# Mutating a nanobody against a bacterial pyridoxamine 5'-phosphate oxidase domain protein

The target was a bacterial pyridoxamine 5'-phosphate oxidase N-terminal domain-containing protein.

Target sequence: MSDTQRDAFLDEVRVAVLVIERADKGPLCAPVWYRYADGAFQISMENDSAKAVLLRRAGRASLCVQDESIPYRYVTAEGPIEVEVIGGEVRHELVREMASRYLGDELGRQYADGYPPELEGGALVTLRPRRWRTEMY

Starting nanobody, numbered sequentially: QVQLQESGGGLVQPGGSLRLSCAASGSISSLIKMGWYRQAPGKQREPVAISTADGFTRYAEPVKGRFTISRDNAQNKVYLQMNSLKPEDTAVYYCWLFDLRRGTASWGQGTQVTVSS

Modelled complex:
């Protein structure tokens, strides 16, 4: 893929697989919602989750996004990770925006009721790709 | 659409305890986020406690240390144990869930909790 083709692929509504190394086990793989903007992936999660703990420890991760329909396409990215604790209002707005993207406006708002701005506990994960692999078949 | 039914509300003296239960109709995925909100007369509905399928819990500041949310995924229920109740806990308590697999959200009809001497 060209850089333009890659960015267009990532702008479509797709679930990514986040891959996080572990010291004495195979890596953790988890499906995640993401936003791709300004050359970086943004992912919301619980600040005390296993994913967040492992990401802080590793300081890096891999991510894979694919299309399982012919013609097959995939994008992988590898790079440094930042984990930022975010406030309840910031978390609520981020979750509302992401859920609206994946579920549509009405259901996304209902989803975001599970992340009310009065409650804390959120983290924003940013992956900045240093290495890409892309394929089109 | 999942139906929710709350139970366990009532009249209790300050310092007392109540346990609220919320039963969901049908089978509920482990991906479901469930919780409790409340609304006092003349006030906006506010969050009380949220439980994720991954086992994380979050509490509103006024209830921390006094309330405990728990869930039974096998019975499709969520509970709220309310200890050391205060008059300011008087409200209608609503169960809430989001079922990501079905793409639906549901609110219960509410159960009254009254804390009074």
């Amino acid at each position: 893929m060209s850089d333009t083709q890659r960015d267009a692929f990532l702008d479509e509504v797709r679930v990514a697989v986040l891959v996080i190394e572990r010291a004495d086990k195979g890596p953790l793989c988890a499906p995640v919602w993401y936003r791709y903007a300004d050359g970086a992936f943004q992912i919301s999660m619980e600040n005390d989750s296993a994913k967040a703990v492992l990401l802080r420890r590793a300081g890096r991760a891999s991510l894979c996004v694919q299309d399982e329909s012919i013609p097959y396409r995939y994008v992988t990215a590898e790079g440094p990770i930042e984990v930022e604790v975010i406030g309840g209002e910031v978390r609520h707005e981020l979750v509302r925006e992401m859920a609206s993207r994946y579920l549509g406006d009405e259901l996304g708002r209902q989803y975001a009721d599970g992340y009310p701005p009065e409650l804390e506990g959120g983290a924003l994960v940013t992956l900045r790709p240093r290495r890409w692999r892309t394929e089109m078949y | 659409q999942v139906q929710l039914q709350e139970s366990g509300g009532g009249l209790v003296q300050p310092g007392g305890s109540l346990r609220l239960s919320c039963a969901a109709s049908g089978s509920i995925s482990s991906l479901i986020k469930m919780g409790w909100y409340r609304q006092a007369p003349g006030k906006q509905r506010e969050p009380v406690a949220i439980s994720t399928a991954d086992g994380f819990t979050r509490y509103a500041e006024p209830v921390k240390g006094r309330f405990t949310i728990s869930r039974d995924n096998a019975q499709n229920k969520v509970y709220l144990q309310m200890n050391s109740l205060k008059p300011e806990d008087t409200a209608v308590y609503y169960c809430w869930l989001f079922d990501l697999r079905r793409g639906t959200a549901s609110w219960g009809q509410g159960t009254q909790v009254t804390v009074s001497s």

All structures and effects described here were computed, and none was measured in an experiment.

## 1. R58→L and A105→G

The first parent was the starting nanobody. Its R58, in CDR2, formed salt bridges with the target's E46 and D48, lay against L119 and G121, and hydrogen-bonded to the backbone of E120 and G121. Its A105, in CDR3, touched the target's Q110.

Predicted binding was greatly reduced, and the complex could not be modelled reliably. Leucine offers neither arginine's charge nor its hydrogen bonds, which probably mattered, though glycine may also have loosened CDR3.

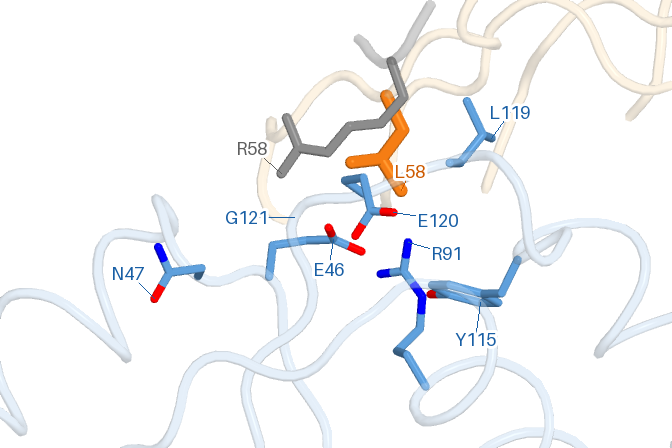
R58→L near target residues E46, R91 and L119–G121, with the old side chain gray, the new one orange and the target's residues blue. In every panel, a dashed line is a polar contact in that particular model; the text follows the consensus of the predictions, so the two can differ.

## 2. I50→S and W96→H

In the parent, I50 of CDR2 rested on the target's L119, while W96 of CDR3 covered the target's D113 and G114.

Predicted affinity was far lower, with no trustworthy binding geometry to inspect. Both replacements were smaller and more polar, so lost hydrophobic surface was a plausible cause.

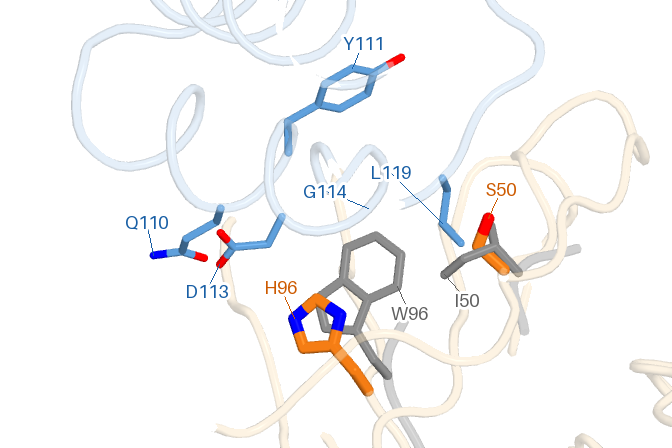
W96→H and I50→S with target residues D113, G114 and L119.

## 3. F98→W and L100→I

Both mutations fell in CDR3. F98 sat against the target's helical residues L103, L107, Q110 and Y111, and L100 met the target's W33, L103 and Y111.

Predicted binding was essentially unchanged, and the parent was kept. W98 lay against the target's Y111, G114 and Y115, while I100 only grazed Y111. The binder's I50 gained the target's P116, but its K33 lost packing with G114 and Y115, and its framework Y37 lost a hydrogen bond to the D113 backbone. The large indole may have offset these losses in a shifted pose.

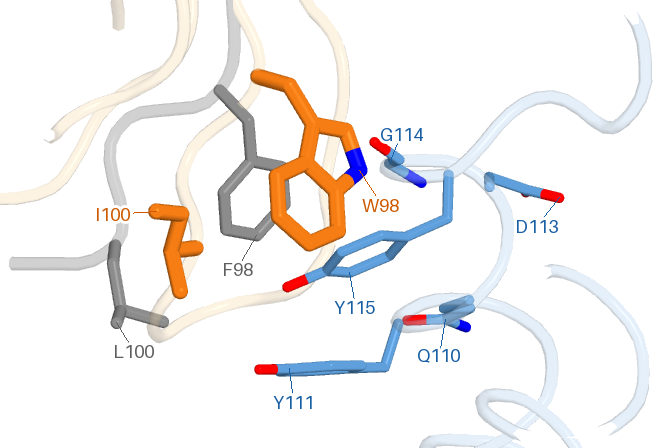
F98→W and L100→I near target residues Y111, G114 and Y115, with the old binder laid onto the new pose.

## 4. F56→M and F98→Y

The parent's F56, in CDR2, spread over the target's E46, D48 and S49. Its F98 occupied the helical patch around the target's L103 and L107.

This design had lower predicted affinity. M56 reached only the target's D48. Y98 hydrogen-bonded to the target's Y111 backbone and touched Y111 and G114, but left both leucines, and the binder's Y37 and W96 lost their contacts with D113. The new hydrogen bond apparently did not repay what was lost.

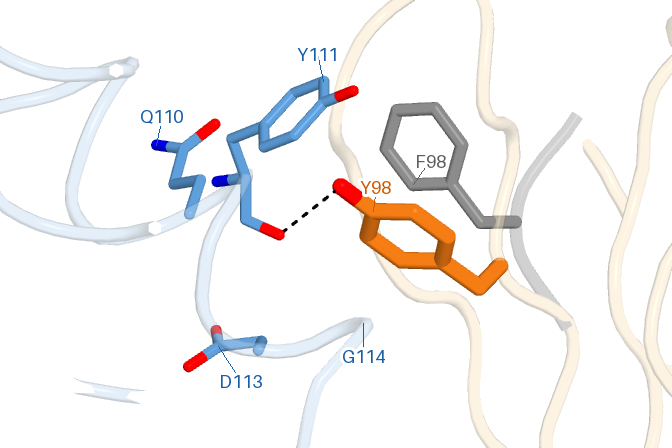
F98→Y beside target residues Q110, Y111, D113 and G114, with the old binder laid onto the new pose.

## 5. F98→M and L100→Y

Together, the binder's F98 and L100 covered the target's W33, L103, L107, Q110 and Y111.

Changing them greatly reduced predicted binding. M98 kept only the target's Q110 and Y111, Y100 kept only Y111, and the binder's A105 came away from Q110. Neither new residue reached W33, L103 or L107, suggesting that this patch needed a matching shape as well as hydrophobic bulk.

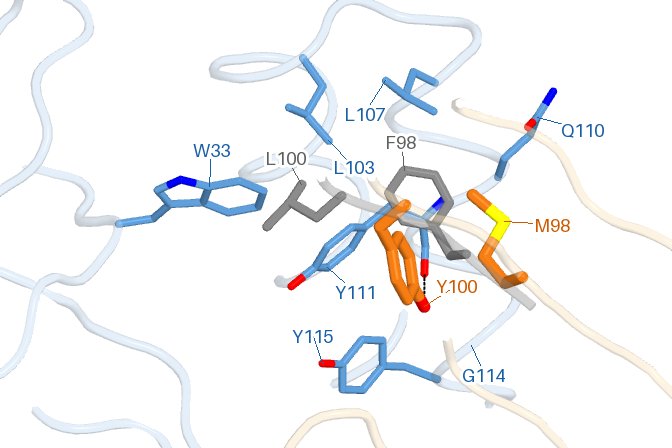
F98→M and L100→Y near target residues W33, L103, L107, Q110 and Y111.

## 6. R58→I and F98→I

The binder's R58 paired with the target's acidic E46 and D48, and its F98 lay on the target's L103, L107, Q110 and Y111.

Predicted affinity was much lower, and no dependable pose emerged. Short, branched isoleucine could supply neither a salt bridge nor a flat aromatic face, so either mutation could have been responsible.

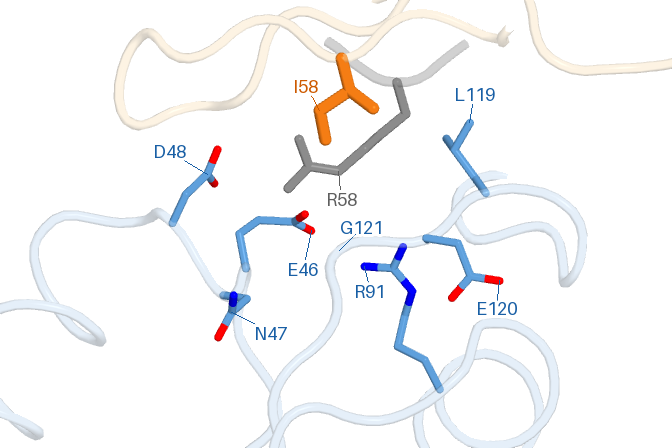
R58→I among target residues E46, D48, R91 and L119–G121.

## 7. I32→T and T104→E

I32, in CDR1, had no persistent contact with the target. T104, in CDR3, only brushed the target's L107.

Predicted binding improved, and this design became the parent. Neither T32 nor E104 made a lasting contact, so the contacts did not explain the gain. An effect on loop shape was possible, but neither mutation was tested alone.

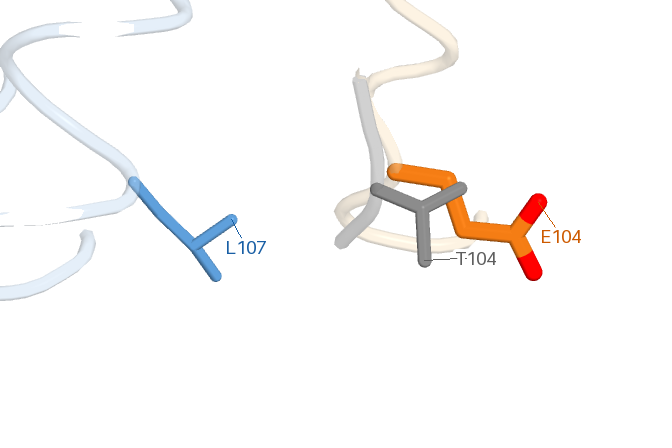
T104→E near target residue L107.

## 8. T52→E and A53→L

These were neighbors in CDR2. T52 made slight contact with the target's E46, and A53 had no regular partner.

The result was a far lower predicted affinity. E52 pressed against the target's E46, putting like charges together, while L53 found no stable contact. The binder's R58 also lost its hydrogen bond to the target's E120 backbone. Repulsion between the glutamates was the likeliest explanation.

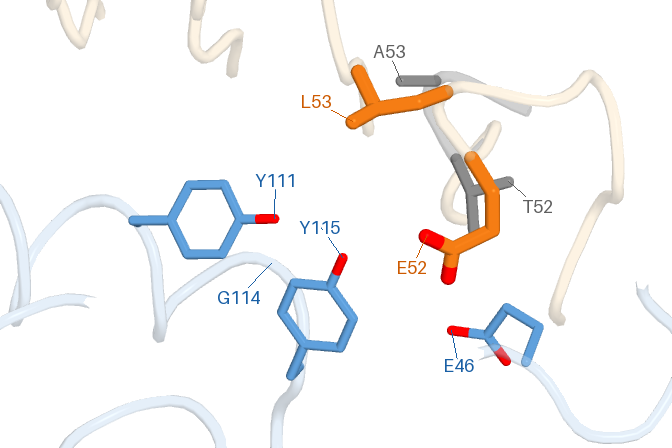
T52→E and A53→L with target residues E46, Y111, G114 and Y115.

## 9. T52→E and F56→A

In the parent, T52 skimmed the target's E46, and the F56 ring covered the target's E46, D48 and S49.

Predicted binding was reduced. E52 again sat near the target's E46, A56 made no consistent contact, and the binder's R58 lost its hold on the target's E120 and G121. Repulsion and the missing ring may both have contributed.

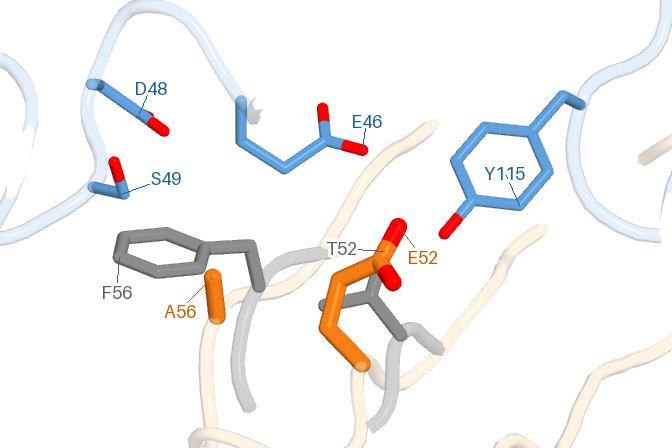
F56→A and T52→E beside target residues E46, D48 and S49.

## 10. L31→D and T52→E

L31, in CDR1, did not engage the target, whereas the binder's T52 lay at the edge of the target's E46.

Predicted affinity came out lower. D31 stayed out of contact, and E52 was again close to the target's E46. The binder's R58 gained contacts with the target's G114 and Y115 but lost its D48 salt bridge, and the binder's F56 left S49. The added negative charge may have disturbed CDR2's fit against the acidic patch.

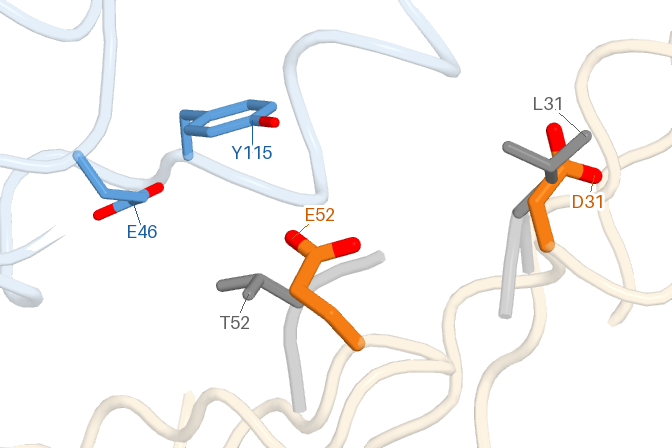
T52→E and L31→D, shown with target residues E46 and Y115.

## 11. K33→I and A53→L

The binder's K33, in CDR1, lay against the target's G114 and Y115 and hydrogen-bonded to Y115. A53 had no lasting contact.

Predicted affinity was higher, and both mutations were carried into the new parent. I33 nestled against the target's Y111 and Y115, which L53 also touched lightly. The binder's I50 gained the target's G114, and its T52 settled onto E46.

These tyrosines probably suited a hydrophobic neighbor better than a lysine, whose charge is costly to bury, although the two mutations were not separated. The presence of L53 here also pointed toward E52 as the problem in design 8.

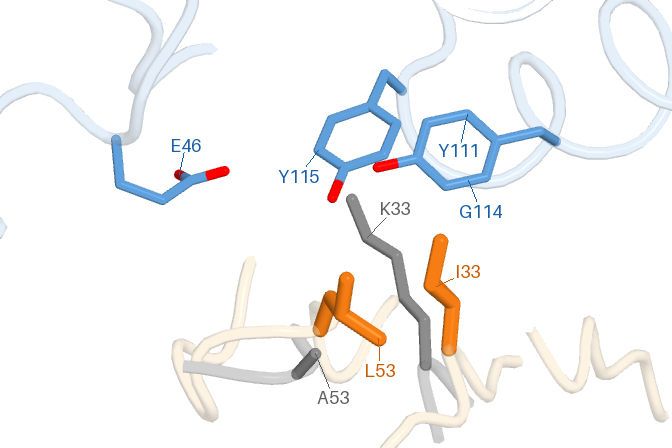
K33→I and A53→L with target residues E46, Y111, G114 and Y115.

## 12. T52→E and F56→A

This pair was now made in the new parent, where T52 rested on the target's E46 and F56 still covered E46, D48 and S49.

As before, predicted binding was reduced. E52 touched the target's Y115 and hydrogen-bonded to it, but remained against E46. A56 made no stable contact, and the binder's I50 lost the target's G114. The hydrogen bond seemingly could not outweigh the like charges and the lost ring.

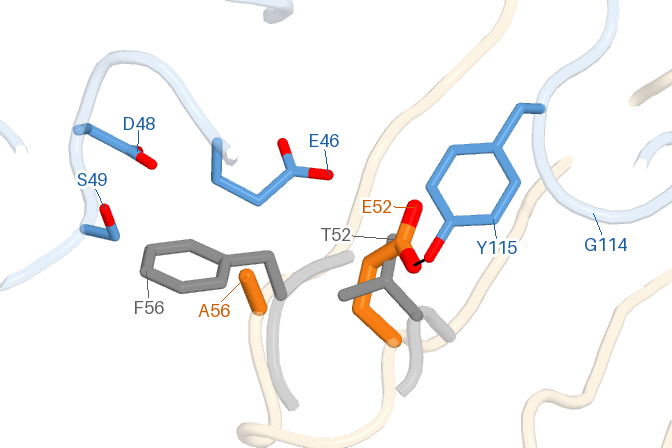
T52→E and F56→A near target residues E46, D48, S49 and Y115.

## 13. T52→Q and F98→L

The parent's T52 contacted the target's E46, and its F98 spanned the target's L103, L107, Q110 and Y111.

These mutations lowered predicted affinity. Q52 left the target's E46 for Y115 and a hydrogen bond to the G114 backbone. L98 retained only the target's Q110 and Y111, while the binder's L100 lost W33 and L103 and its I33 lost Y115. Glutamine added no charge, so poorer packing was the more likely cause.

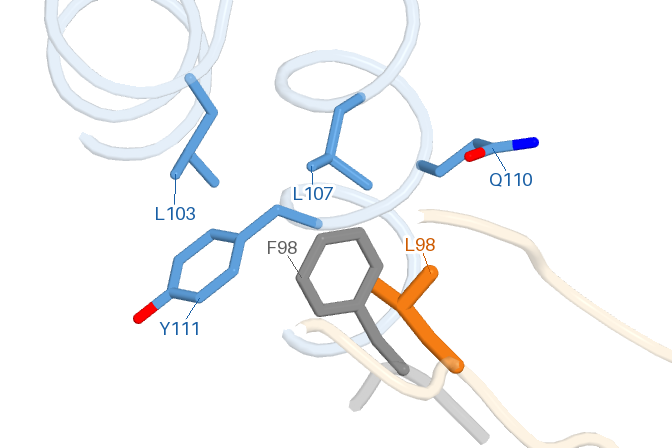
F98→L facing target residues L103, L107, Q110 and Y111.

## 14. L53→Y and F98→W

The binder's L53 lightly touched the target's Y111 and Y115, and its F98 filled the patch formed by the target's L103, L107, Q110 and Y111.

Predicted binding was reduced relative to the parent. Both new residues kept the old partners, and the binder gained contacts with the target's P116 and Q110. However, the binder's I50, T52 and L100 lost the target's G114, E46 and W33, respectively. The larger rings may have displaced their neighbors, though W98 had been tolerated alongside I100 in design 3.

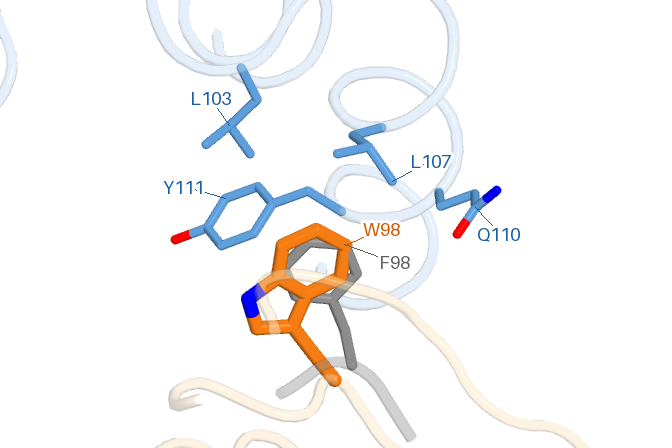
F98→W against target residues L103, L107, Q110 and Y111.

## 15. R58→E and A105→P

The parent's R58 formed salt bridges with the target's E46 and D48 and lay along L119 and G121. Its A105 touched the target's Q110.

Predicted affinity was lower, although P105 kept that contact. E58 paired with the target's R91 but faced a like charge in E46 and lost arginine's other contacts. The binder's D54 gained a salt bridge to the target's K51, and its T52 a hydrogen bond to E46. These probably compensated only partly for the lost arginine, and proline's own effect was unresolved.

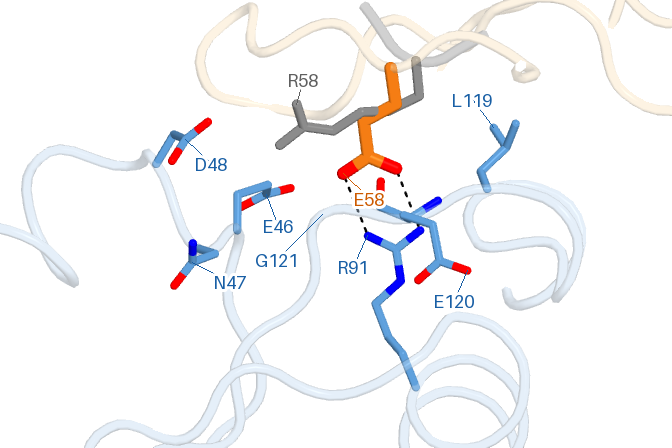
R58→E among target residues E46, D48, R91, L119 and G121.

## 16. F98→T and L100→N

In this parent, F98 lay on the target's L103, L107, Q110 and Y111, and L100 on the target's W33 and L103.

Predicted binding was sharply reduced, and the binder could not be placed with confidence. Small polar side chains were presumably a poor match for this largely hydrophobic surface.

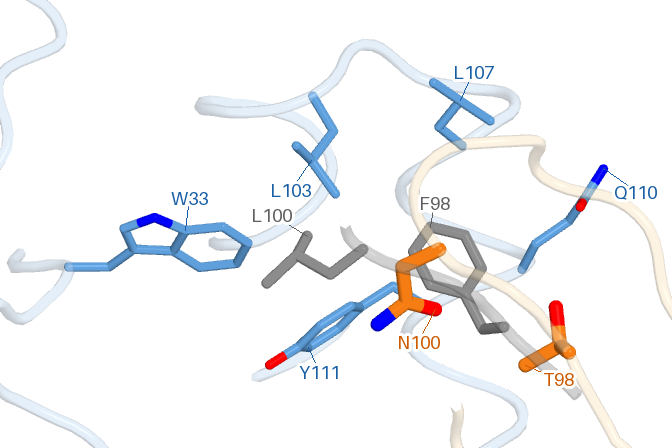
F98→T and L100→N with target residues W33, L103, L107 and Y111.

## 17. T52→S and Y59→P

In CDR2, T52 sat against the target's E46, and Y59 just reached the target's L119.

The design had lower predicted affinity. S52 and P59 kept those contacts, but the binder's R58 lost the target's L119. Proline may have distorted the backbone beside the arginine, though a cost from serine could not be excluded.

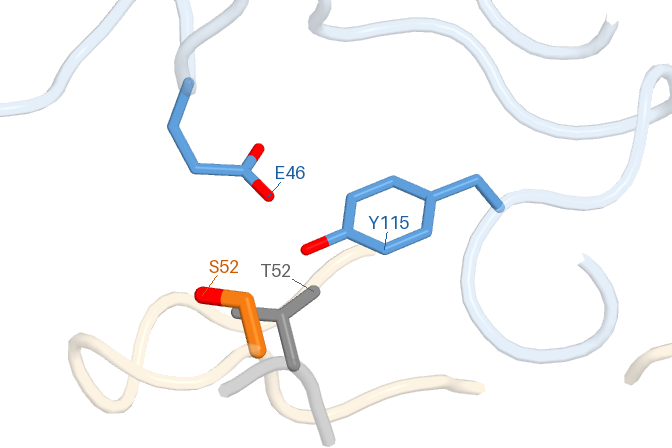
T52→S near target residues E46 and Y115.

## What this target wants from a binder

Design 11 was the best overall, carrying I32→T, K33→I, A53→L and T104→E. Its interface was modelled with confidence, and its predicted affinity was far higher than that of the starting nanobody.

Final sequence: QVQLQESGGGLVQPGGSLRLSCAASGSISSLTIMGWYRQAPGKQREPVAISTLDGFTRYAEPVKGRFTISRDNAQNKVYLQMNSLKPEDTAVYYCWLFDLRRGEASWGQGTQVTVSS

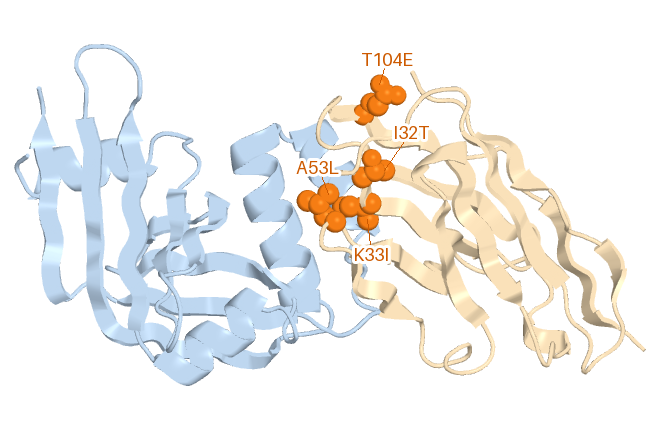
The whole final complex, with the target pale blue, the binder pale orange and the side chains that differ from the start as orange spheres.

Because mutations came in pairs, the preferences at individual positions are inferences. The predictions favor hydrophobic coverage of the target's W33, L103, L107 and Y111, best supplied here by the binder's F98 and L100. They also favor an aliphatic residue such as the binder's I33 against the target's Y111 and Y115, with L53 nearby. The binder's W96 over the target's D113 and G114, and its I50 against G114 and L119, appear worth keeping. The binder's Y37, P47 and A105 also contacted the target, though Y37 and P47 were never varied.

At the target's acidic E46 and D48, the predictions favor arginine at binder position 58, an aromatic ring at 56 and a compact, neutral threonine at 52. The binder's T32 and E104 came with a predicted gain that their contacts did not explain.

The predictions disfavor acidic side chains beside the target's E46, smaller or more polar replacements at the hydrophobic contacts, and new hydrogen bonds gained at the expense of existing packing.